Side-chain replacements in a minibinder against a bacterial DUF2141 protein

The chosen site on this bacterial DUF2141 domain-containing protein poses a mixed chemical problem. Aliphatic and aromatic side chains on its strands and loops lie beside charged residues and exposed backbone. A 67-residue minibinder has to cover the nonpolar parts without leaving polar groups buried and unpaired. All structures and outcomes here are computed, not measured, with each effect inferred by comparing predicted interfaces.

Target sequence: MKKITLSLLLVSSLSYATNIEINISNIKPIVGKLSIALDTKDTYNKDDKSNSVFSARKNISTSKHKIIISDVDAGTYALSIFHDVDNDNKLSTNLLGMPNEGYGFSNNVVGNFGKPTFKEASFIVNGEQETIKLNVVLIR

Starting binder sequence: SSFPYNFNDAFGELSPERAERFLRALRRARREGDRARIRELLEQVRRARRYMIFPESFLRELREILQ

Predicted structure:
């Protein structure tokens, strides 16, 4: 009797190179640039964004803006956005150093003492979706 | 860098230099009787309480100025 050896079916797990679609709102005034960073746990708290998954400055032309980050690997990330109204690559701050300009984080979290933690701002890319959509509302 | 290099500083512990500058502005406003300026400065503290860590020495001096 021949046993039918069921050849191991190599089922390639289907996963996407995930695009992150970021919809940014409450942009005012409609001048200057948005500074955007996508970070892992290890890069989130670094000022030098050269090792961030993504960093960019984008010109503003509307009160709502869409940014696409392409080909993001599975992992856990946090998004940070800053509105640089004066184009001086600095936050305009008051005497205590609090920002005068708009900013936002993924999950629209607001920190209790300091910047939101990576855990509070983080979201998961699991490779099961072609596109993940985020809505970020800037606060002042 | 494409991100503002002072971004993380805006959400940290209040530095001694910023604390001193703020307290000096508040003492001046009090000496001059500038009530509008005093209210503006205190509003900055109120807004910042959620986002900044204030040293206890700063909070103590703030209370002493406002007695």
């Amino acid at each position: 009797m021949k046993k039918i050896t069921l050849s191991l079916l190599l089922v390639s797990s289907l996963s996407y190179a995930t695009n992150i679609e970021i919809n940014i709102s409450n942009i005012k005034p409609i001048v200057g640039k948005l500074s955007i960073a996508l970070d892992t746990k290890d890069t989130y708290n670094k000022d030098d964004k050269s090792n961030s998954v993504f960093s960019a400055r984008k010109n503003i032309s509307t009160s709502k803006h869409k940014i696409i980050i392409s080909d993001v690997d599975a992992g856990t990330y946090a998004l940070s956005i800053f509105h640089d109204v004066d184009n001086d690559n600095k936050l305009s701050t008051n005497l205590l150093g609090m920002p005068n300009e708009g900013y936002g984080f993924s999950n629209n979290v607001v920190g209790n003492f300091g910047k939101p933690t990576f855990k509070e701002a983080s979201f998961i890319v699991n490779g099961e979706q072609e596109t993940i959509k985020l809505n970020v509302v800037l606060i002042r | 860098s494409s991100f503002p290099y002072n971004f993380n500083d805006a959400f940290g512990e209040l530095s001694p230099e910023r604390a001193e500058r703020f307290l000096r502005a508040l003492r001046r406003a009090r000496r001059e009787g500038d009530r509008a300026r005093i209210r503006e400065l205190l509003e900055q503290v109120r807004r910042a309480r959620r986002y900044m860590i204030f040293p206890e020495s700063f909070l103590r001096e703030l209370r002493e100025i406002l007695q």

Each step makes one or two replacements in the working design, the best binder so far, and is judged against it.

Step 1. Y5→N alters a tyrosine in the binder's first helix that only grazes target D47 and N89. The replacement is predicted to be neutral and is not kept. Asparagine still brushes D47, and neither side chain seems to contribute much in this pose.

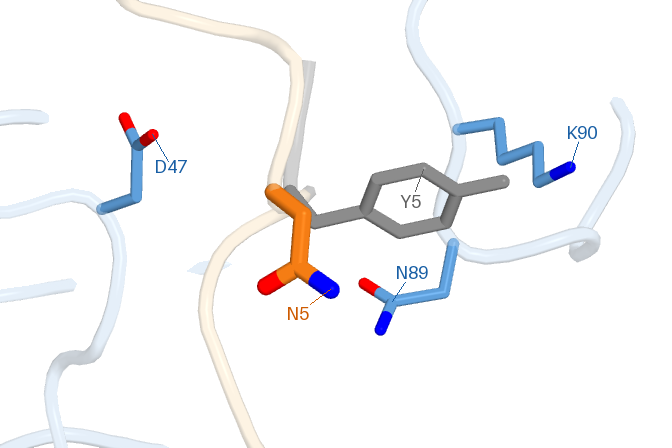
Y5→N near target D47, N89 and K90, with the old side chain gray, the new one orange and target residues blue. Dashes in these pictures mark polar contacts in a single prediction; the text goes by what most predictions agree on, which may be fewer bonds.

Step 2. A25→Y enlarges a second-helix alanine at the edge of target L95. The variant is expected to be a weaker binder and is dropped. It has no reliable pose, possibly because the space beside L95 is too tight for a ring.

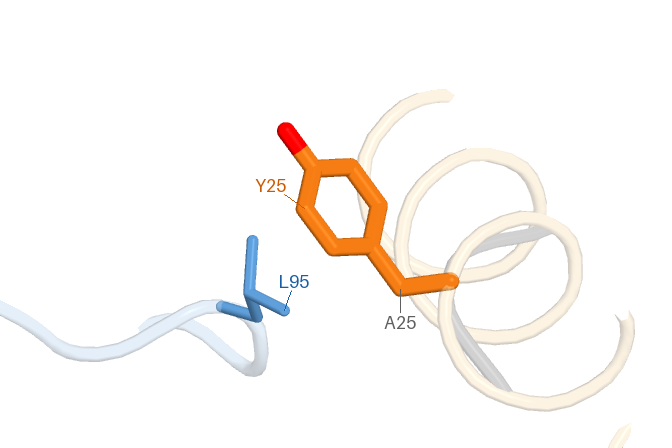
A25→Y beside target L95, with the variant laid onto the earlier pose.

Step 3. R37→G removes a third-helix arginine that has only slight contact with target L95. No appreciable change is predicted, and arginine stays. The variant's pose is uncertain, so the result suggests only that this contact matters little.

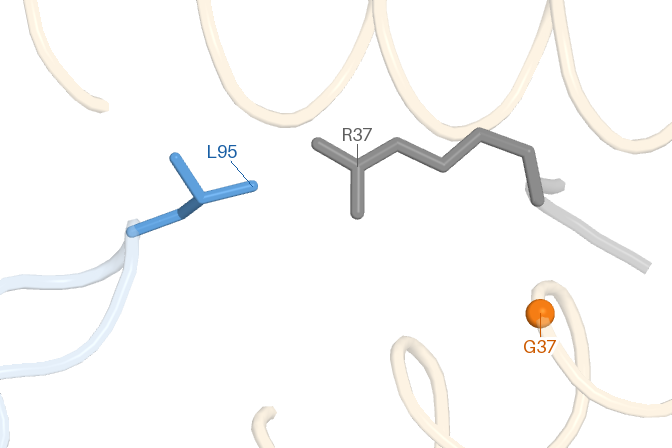
R37→G near target L95.

Step 4. P4→S + R30→I replaces a first-helix proline lying loosely against target S35, F82 and N89, and a second-helix arginine with no steady target contact. The pair is expected to help and enters the working design. Binder S4 touches the target lightly and I30 makes no steady contact, but binder Y5 now packs against target I36 and hydrogen-bonds to its backbone. Losing the rigid proline may let the helix settle differently, although neither replacement is tested alone.

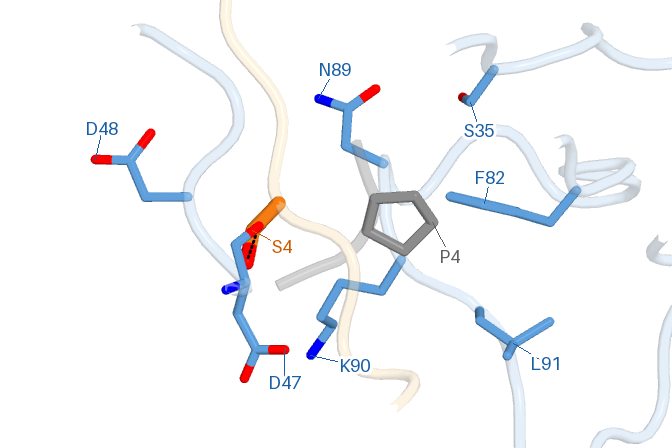
P4→S among target S35, D47, F82, N89 and K90.

Step 5. F11→M + Q44→M changes a loop phenylalanine resting on target M98, P99, Y103, G114 and K115, and a third-helix glutamine that meets target N94 and bonds to the backbone of L95. Predicted binding is essentially unchanged, so neither is retained. Binder M11 keeps most of the packing and adds a backbone hydrogen bond to target G97, while M44 loses the bond to L95. A gain and a loss may be cancelling.

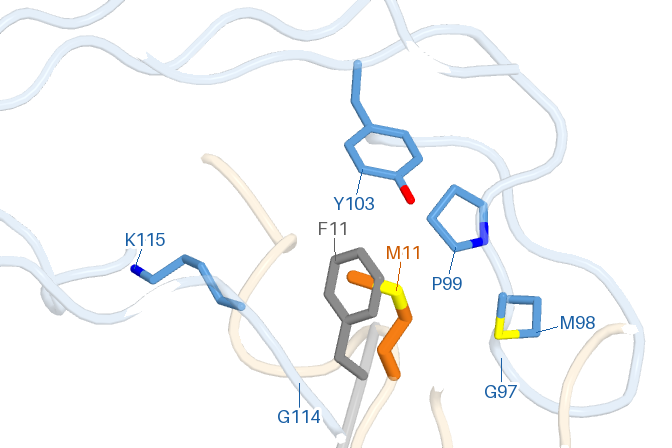
F11→M against target G97, M98, P99, Y103, G114 and K115.

Step 6. F3→L + N6→M acts on the first helix, where F3 lies against target S35, K49 and S55 to R57, and N6 bonds to the backbone of target L91. The result is expected to be a stronger binder and becomes the working design. L3 sits on target strand residues S35, I36, A37, S80 and F82, while M6 covers F82 and L91. Binder S1, S2 and S4 gain hydrogen bonds to the target as Y5 loses its own. Aliphatic side chains plausibly fit this largely nonpolar face better, though the credit cannot be divided.

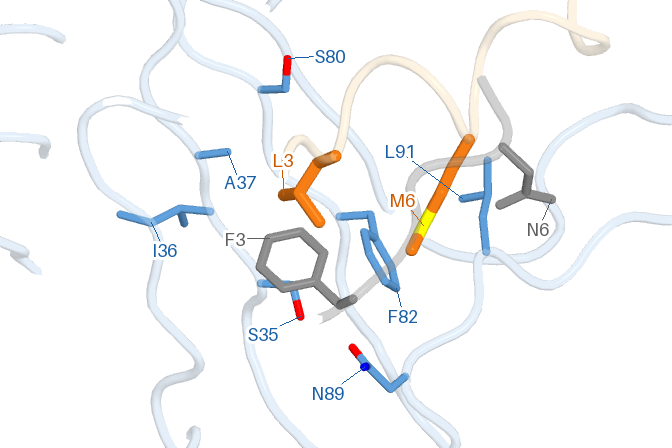
F3→L + N6→M at target S35, A37, S80, F82 and L91, with the old binder laid onto the new pose.

Step 7. F7→E substitutes a carboxylate for the first-helix ring that sits among target L91, P99, Y103, F105 and K115. This is predicted to be strongly deleterious and is discarded. No dependable pose emerges. Even with K115 nearby, burying a charge in this hydrophobic pocket is probably costly.

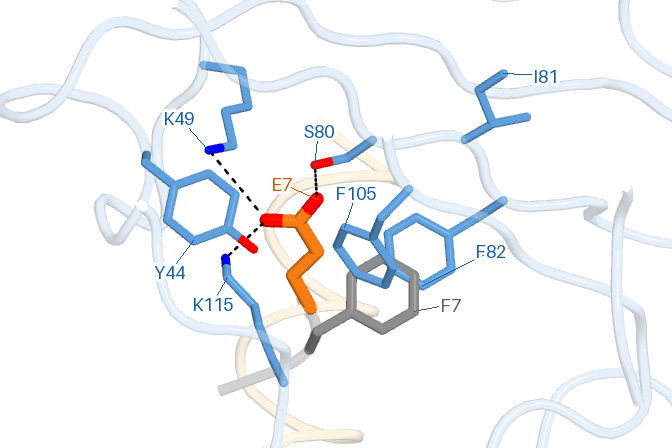
F7→E near target Y44, F82, F105 and K115.

Step 8. G12→H + R18→Q changes a loop glycine skimming target F113 and G114, and a second-helix arginine lying on target G97. The pair is expected to hurt badly and is set aside. The model cannot place the variant with confidence. The loop may need glycine's small size or backbone freedom, but the loss of arginine could equally be responsible.

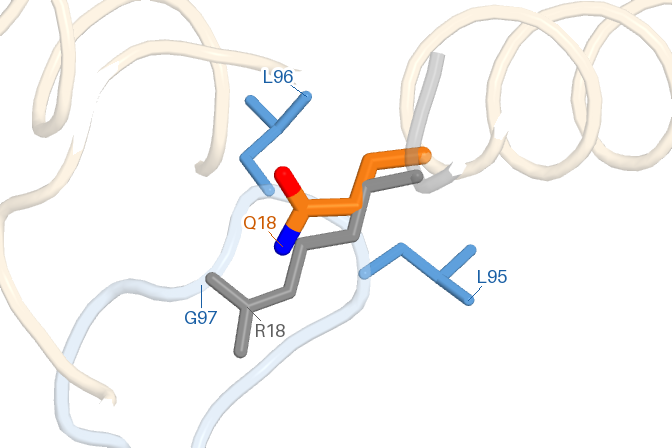
R18→Q beside target L95, L96 and G97.

Step 9. F7→V + N8→Q shrinks the ring in the target's L91, Y103 and F105 pocket and lengthens an asparagine bonded to target D47 and K115. Weaker binding is predicted, and the working design stands. Valine reaches only F105, and glutamine rests on K115 without either hydrogen bond. An underfilled pocket and a misplaced amide could both contribute.

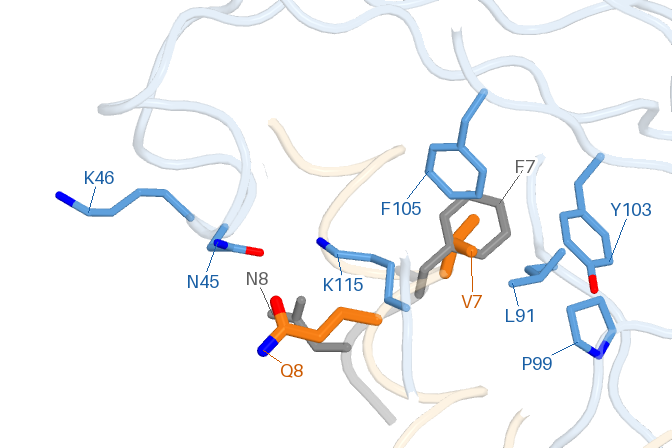
F7→V + N8→Q among target N45, L91, Y103, F105 and K115.

Step 10. S4→V + N8→G removes two polar side chains from the first helix: S4 bonds to the backbone of target Y44, and N8 to target D47 and K115. The combination is predicted to be deleterious and is not adopted. The pose shifts, taking V4 to target K49 and S55 to R57, while G8 keeps a backbone bond to D47. The lost side-chain bonds may have held the helix in register.

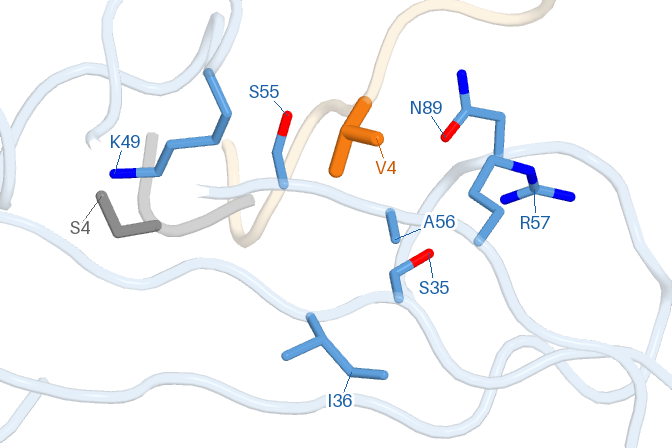
S4→V near target K49, S55, A56 and R57, with the old binder laid onto the new pose.

Step 11. F22→Y adds a hydroxyl to a second-helix ring packed against target L95 and L96. The predicted effect is neutral, and phenylalanine remains. Tyrosine covers the same leucines, so the ring seems to do the work.

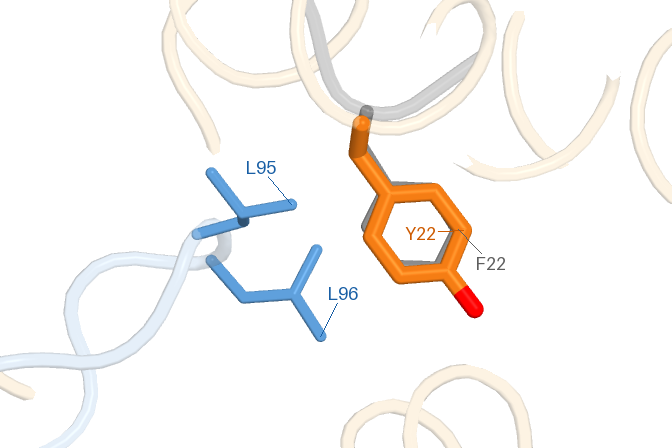
F22→Y against target L95 and L96.

Step 12. F7→W + Y51→F enlarges the ring that meets target L91, Y103 and F105, and takes the hydroxyl from a third-helix tyrosine on target M98 and V110. This variant is expected to be a much weaker binder and is abandoned. Its pose is unresolved. Tryptophan may be too bulky for the pocket, but this step alone cannot separate the two replacements.

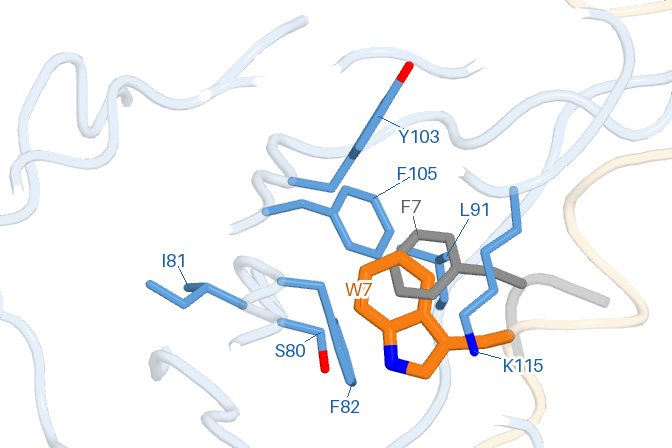
F7→W among target F82, L91, Y103, F105 and K115.

Step 13. S4→G + A10→M removes the serine bonded to the backbone of target Y44 and extends a loop alanine that rests on target P99. A large loss of binding is predicted, so neither is carried forward. Binder M10 reaches target Y103 as well as P99, but G4 loses the Y44 bond, and binder S1 and S2 lose theirs to target S52 and D39. Either a loosened helix or crowding at position 10 could outweigh the added packing.

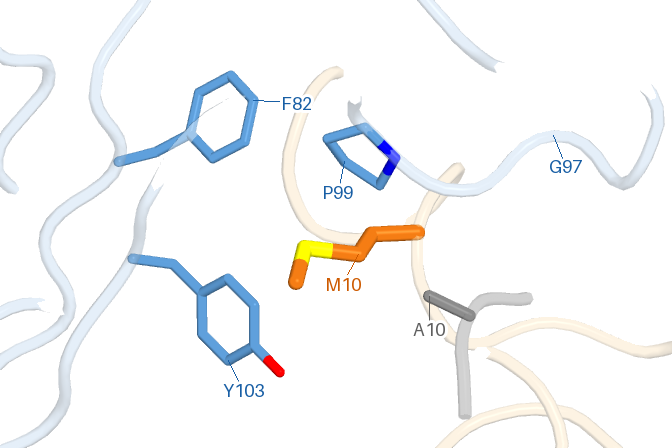
A10→M near target F82, G97, P99 and Y103.

Step 14. Y51→F alone trims the tyrosine that lies on target M98 and V110 and forms a backbone bond with F113. It is expected neither to help nor to hurt, and tyrosine stays. Phenylalanine preserves the M98 contact and the backbone bond. The hydroxyl appears dispensable, which points to F7→W as the main cause of the loss in step 12.

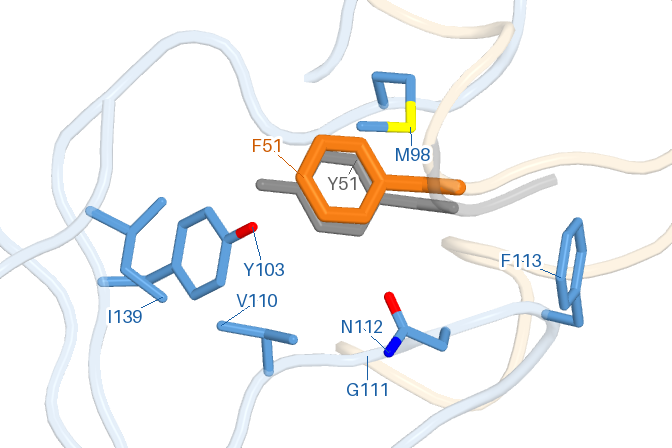
Y51→F beside target M98, V110 and F113.

Step 15. A10→Y + A48→V enlarges two alanines, the loop one on target P99 and a third-helix one on target M98. The prediction is severely deleterious, and both alanines are kept. With no trustworthy pose, the cause is uncertain. As in step 13, more bulk at position 10 accompanies a large loss, though again with a second replacement present.

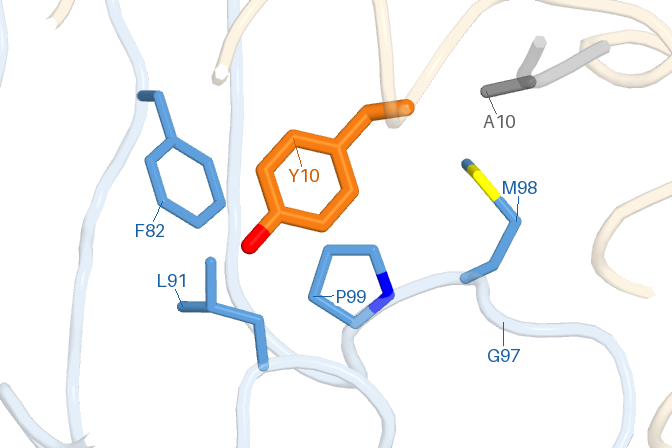
A10→Y near target F82, L91, M98 and P99.

Step 16. F11→M, this time alone, replaces the loop ring covering target M98, P99, Y103, G111 and G114. It is predicted to be beneficial and joins the working design. Methionine holds most of that surface, keeps a backbone bond to target G114 and adds one to G97. Its flexibility may let the binder loop approach more closely. The neutral result in step 5 could reflect either Q44→M or the earlier first helix.

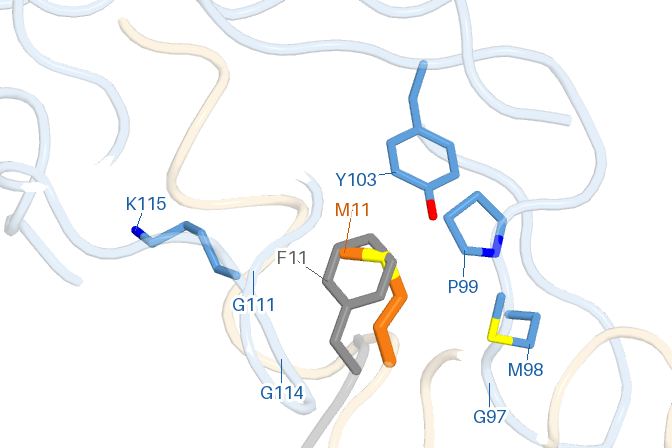
F11→M among target G97, M98, P99, Y103 and G114.

Step 17. L3→K puts a charge in place of the leucine on target S35, I36, A37, S80 and F82. Lysine is expected to hurt greatly and is rejected. The variant finds no convincing pose, probably because this strand face offers little to compensate for burying an ammonium group.

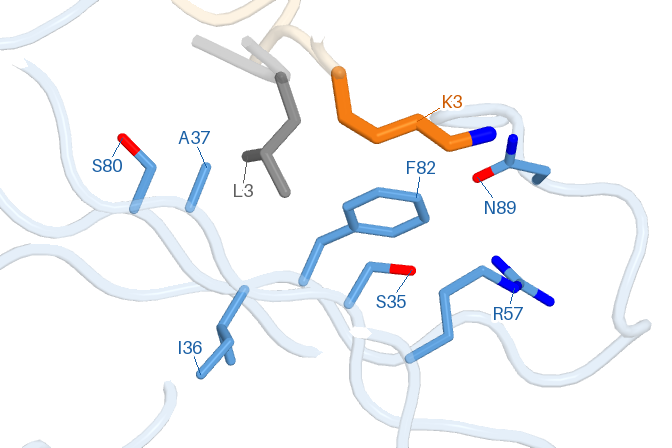
L3→K over target S35, A37, S80 and F82, with the variant laid onto the earlier pose.

Step 18. Y5→N revisits the first-helix tyrosine, which now lies against target D48 and K49. The variant is expected to be a stronger binder and becomes the working design. Asparagine hydrogen-bonds to target K115 and the backbone of K46, and binder S1 gains bonds to target D39, T43 and Y44. The same replacement was neutral in step 1, so the intervening changes have probably brought these polar partners within reach.

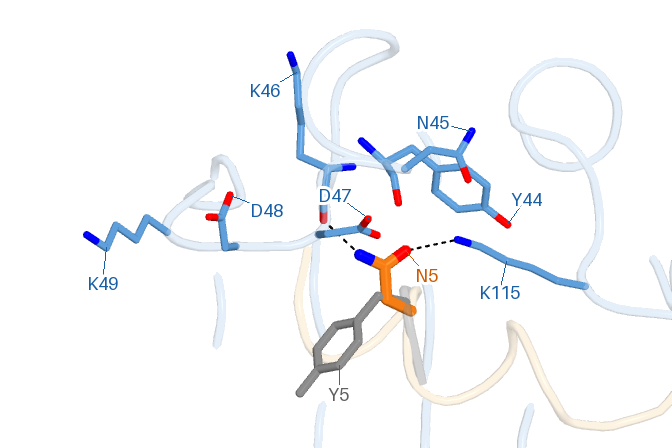
Y5→N among target K46, D48, K49 and K115.

Step 19. M11→H + M52→V replaces two loop methionines, the first on target M98, P99, Y103 and G114, the second on target L96 and M98. Far weaker binding is predicted, and both methionines remain. No pose is well defined. Histidine may be too polar and valine too short for these surfaces, but their effects are not separated.

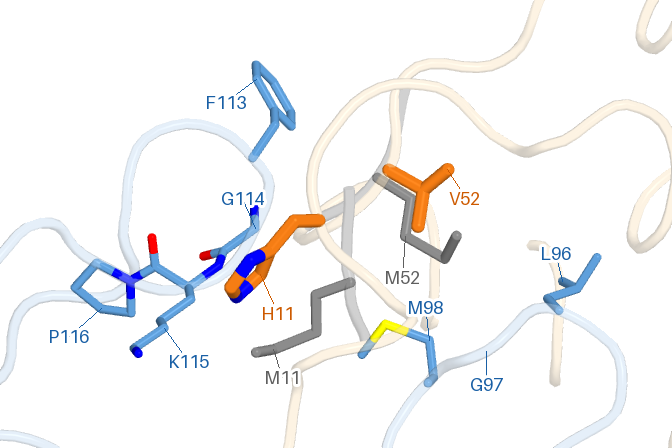
M11→H + M52→V near target L96, M98, F113 and G114, with the variant laid onto the earlier pose.

The best design overall comes from step 18 and carries F3→L + P4→S + Y5→N + N6→M + F11→M + R30→I. It is expected to be a much stronger binder than the start, and its interface is modelled with confidence.

Final binder sequence: SSLSNMFNDAMGELSPERAERFLRALRRAIREGDRARIRELLEQVRRARRYMIFPESFLRELREILQ

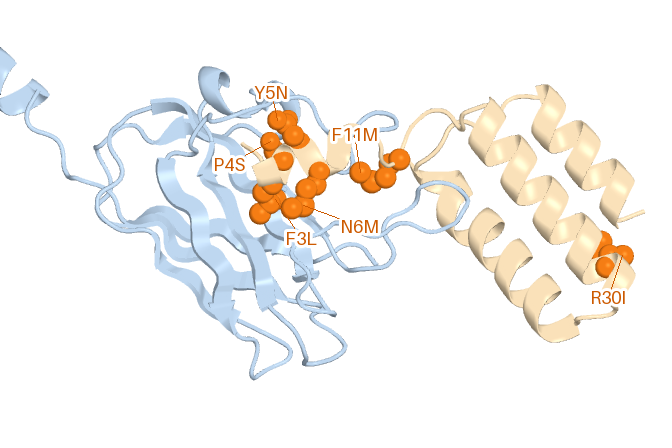
The final complex, with the target pale blue, the binder pale orange and side chains that differ from the start as orange spheres.

The predictions favor a hydrophobic center of closely fitted side chains. Binder L3 and M6 supply aliphatic cover for the target's strand face and L91, and position 7 is best served by phenylalanine against target L91, Y103 and F105. Flexible methionine suits position 11, over target M98, P99 and Y103. Binder L14, F22, V45, A48, Y51 and M52 surround the target's L95 to M98 loop, with either phenylalanine or tyrosine tolerated at 22 and 51.

At the polar rim, the predictions favor short hydrogen-bonding side chains: binder S1 for target D39, S4 for the Y44 backbone, N5 for the K46 backbone and K115, and N8 for K115. The value of N5 depends on how the first helix sits.

The predictions disfavor lysine at binder position 3, glutamate at 7 and a bulky ring at 25. On less direct evidence from paired replacements, they also argue against resizing F7, enlarging A10, and giving up the polar side chains of S4 and N8.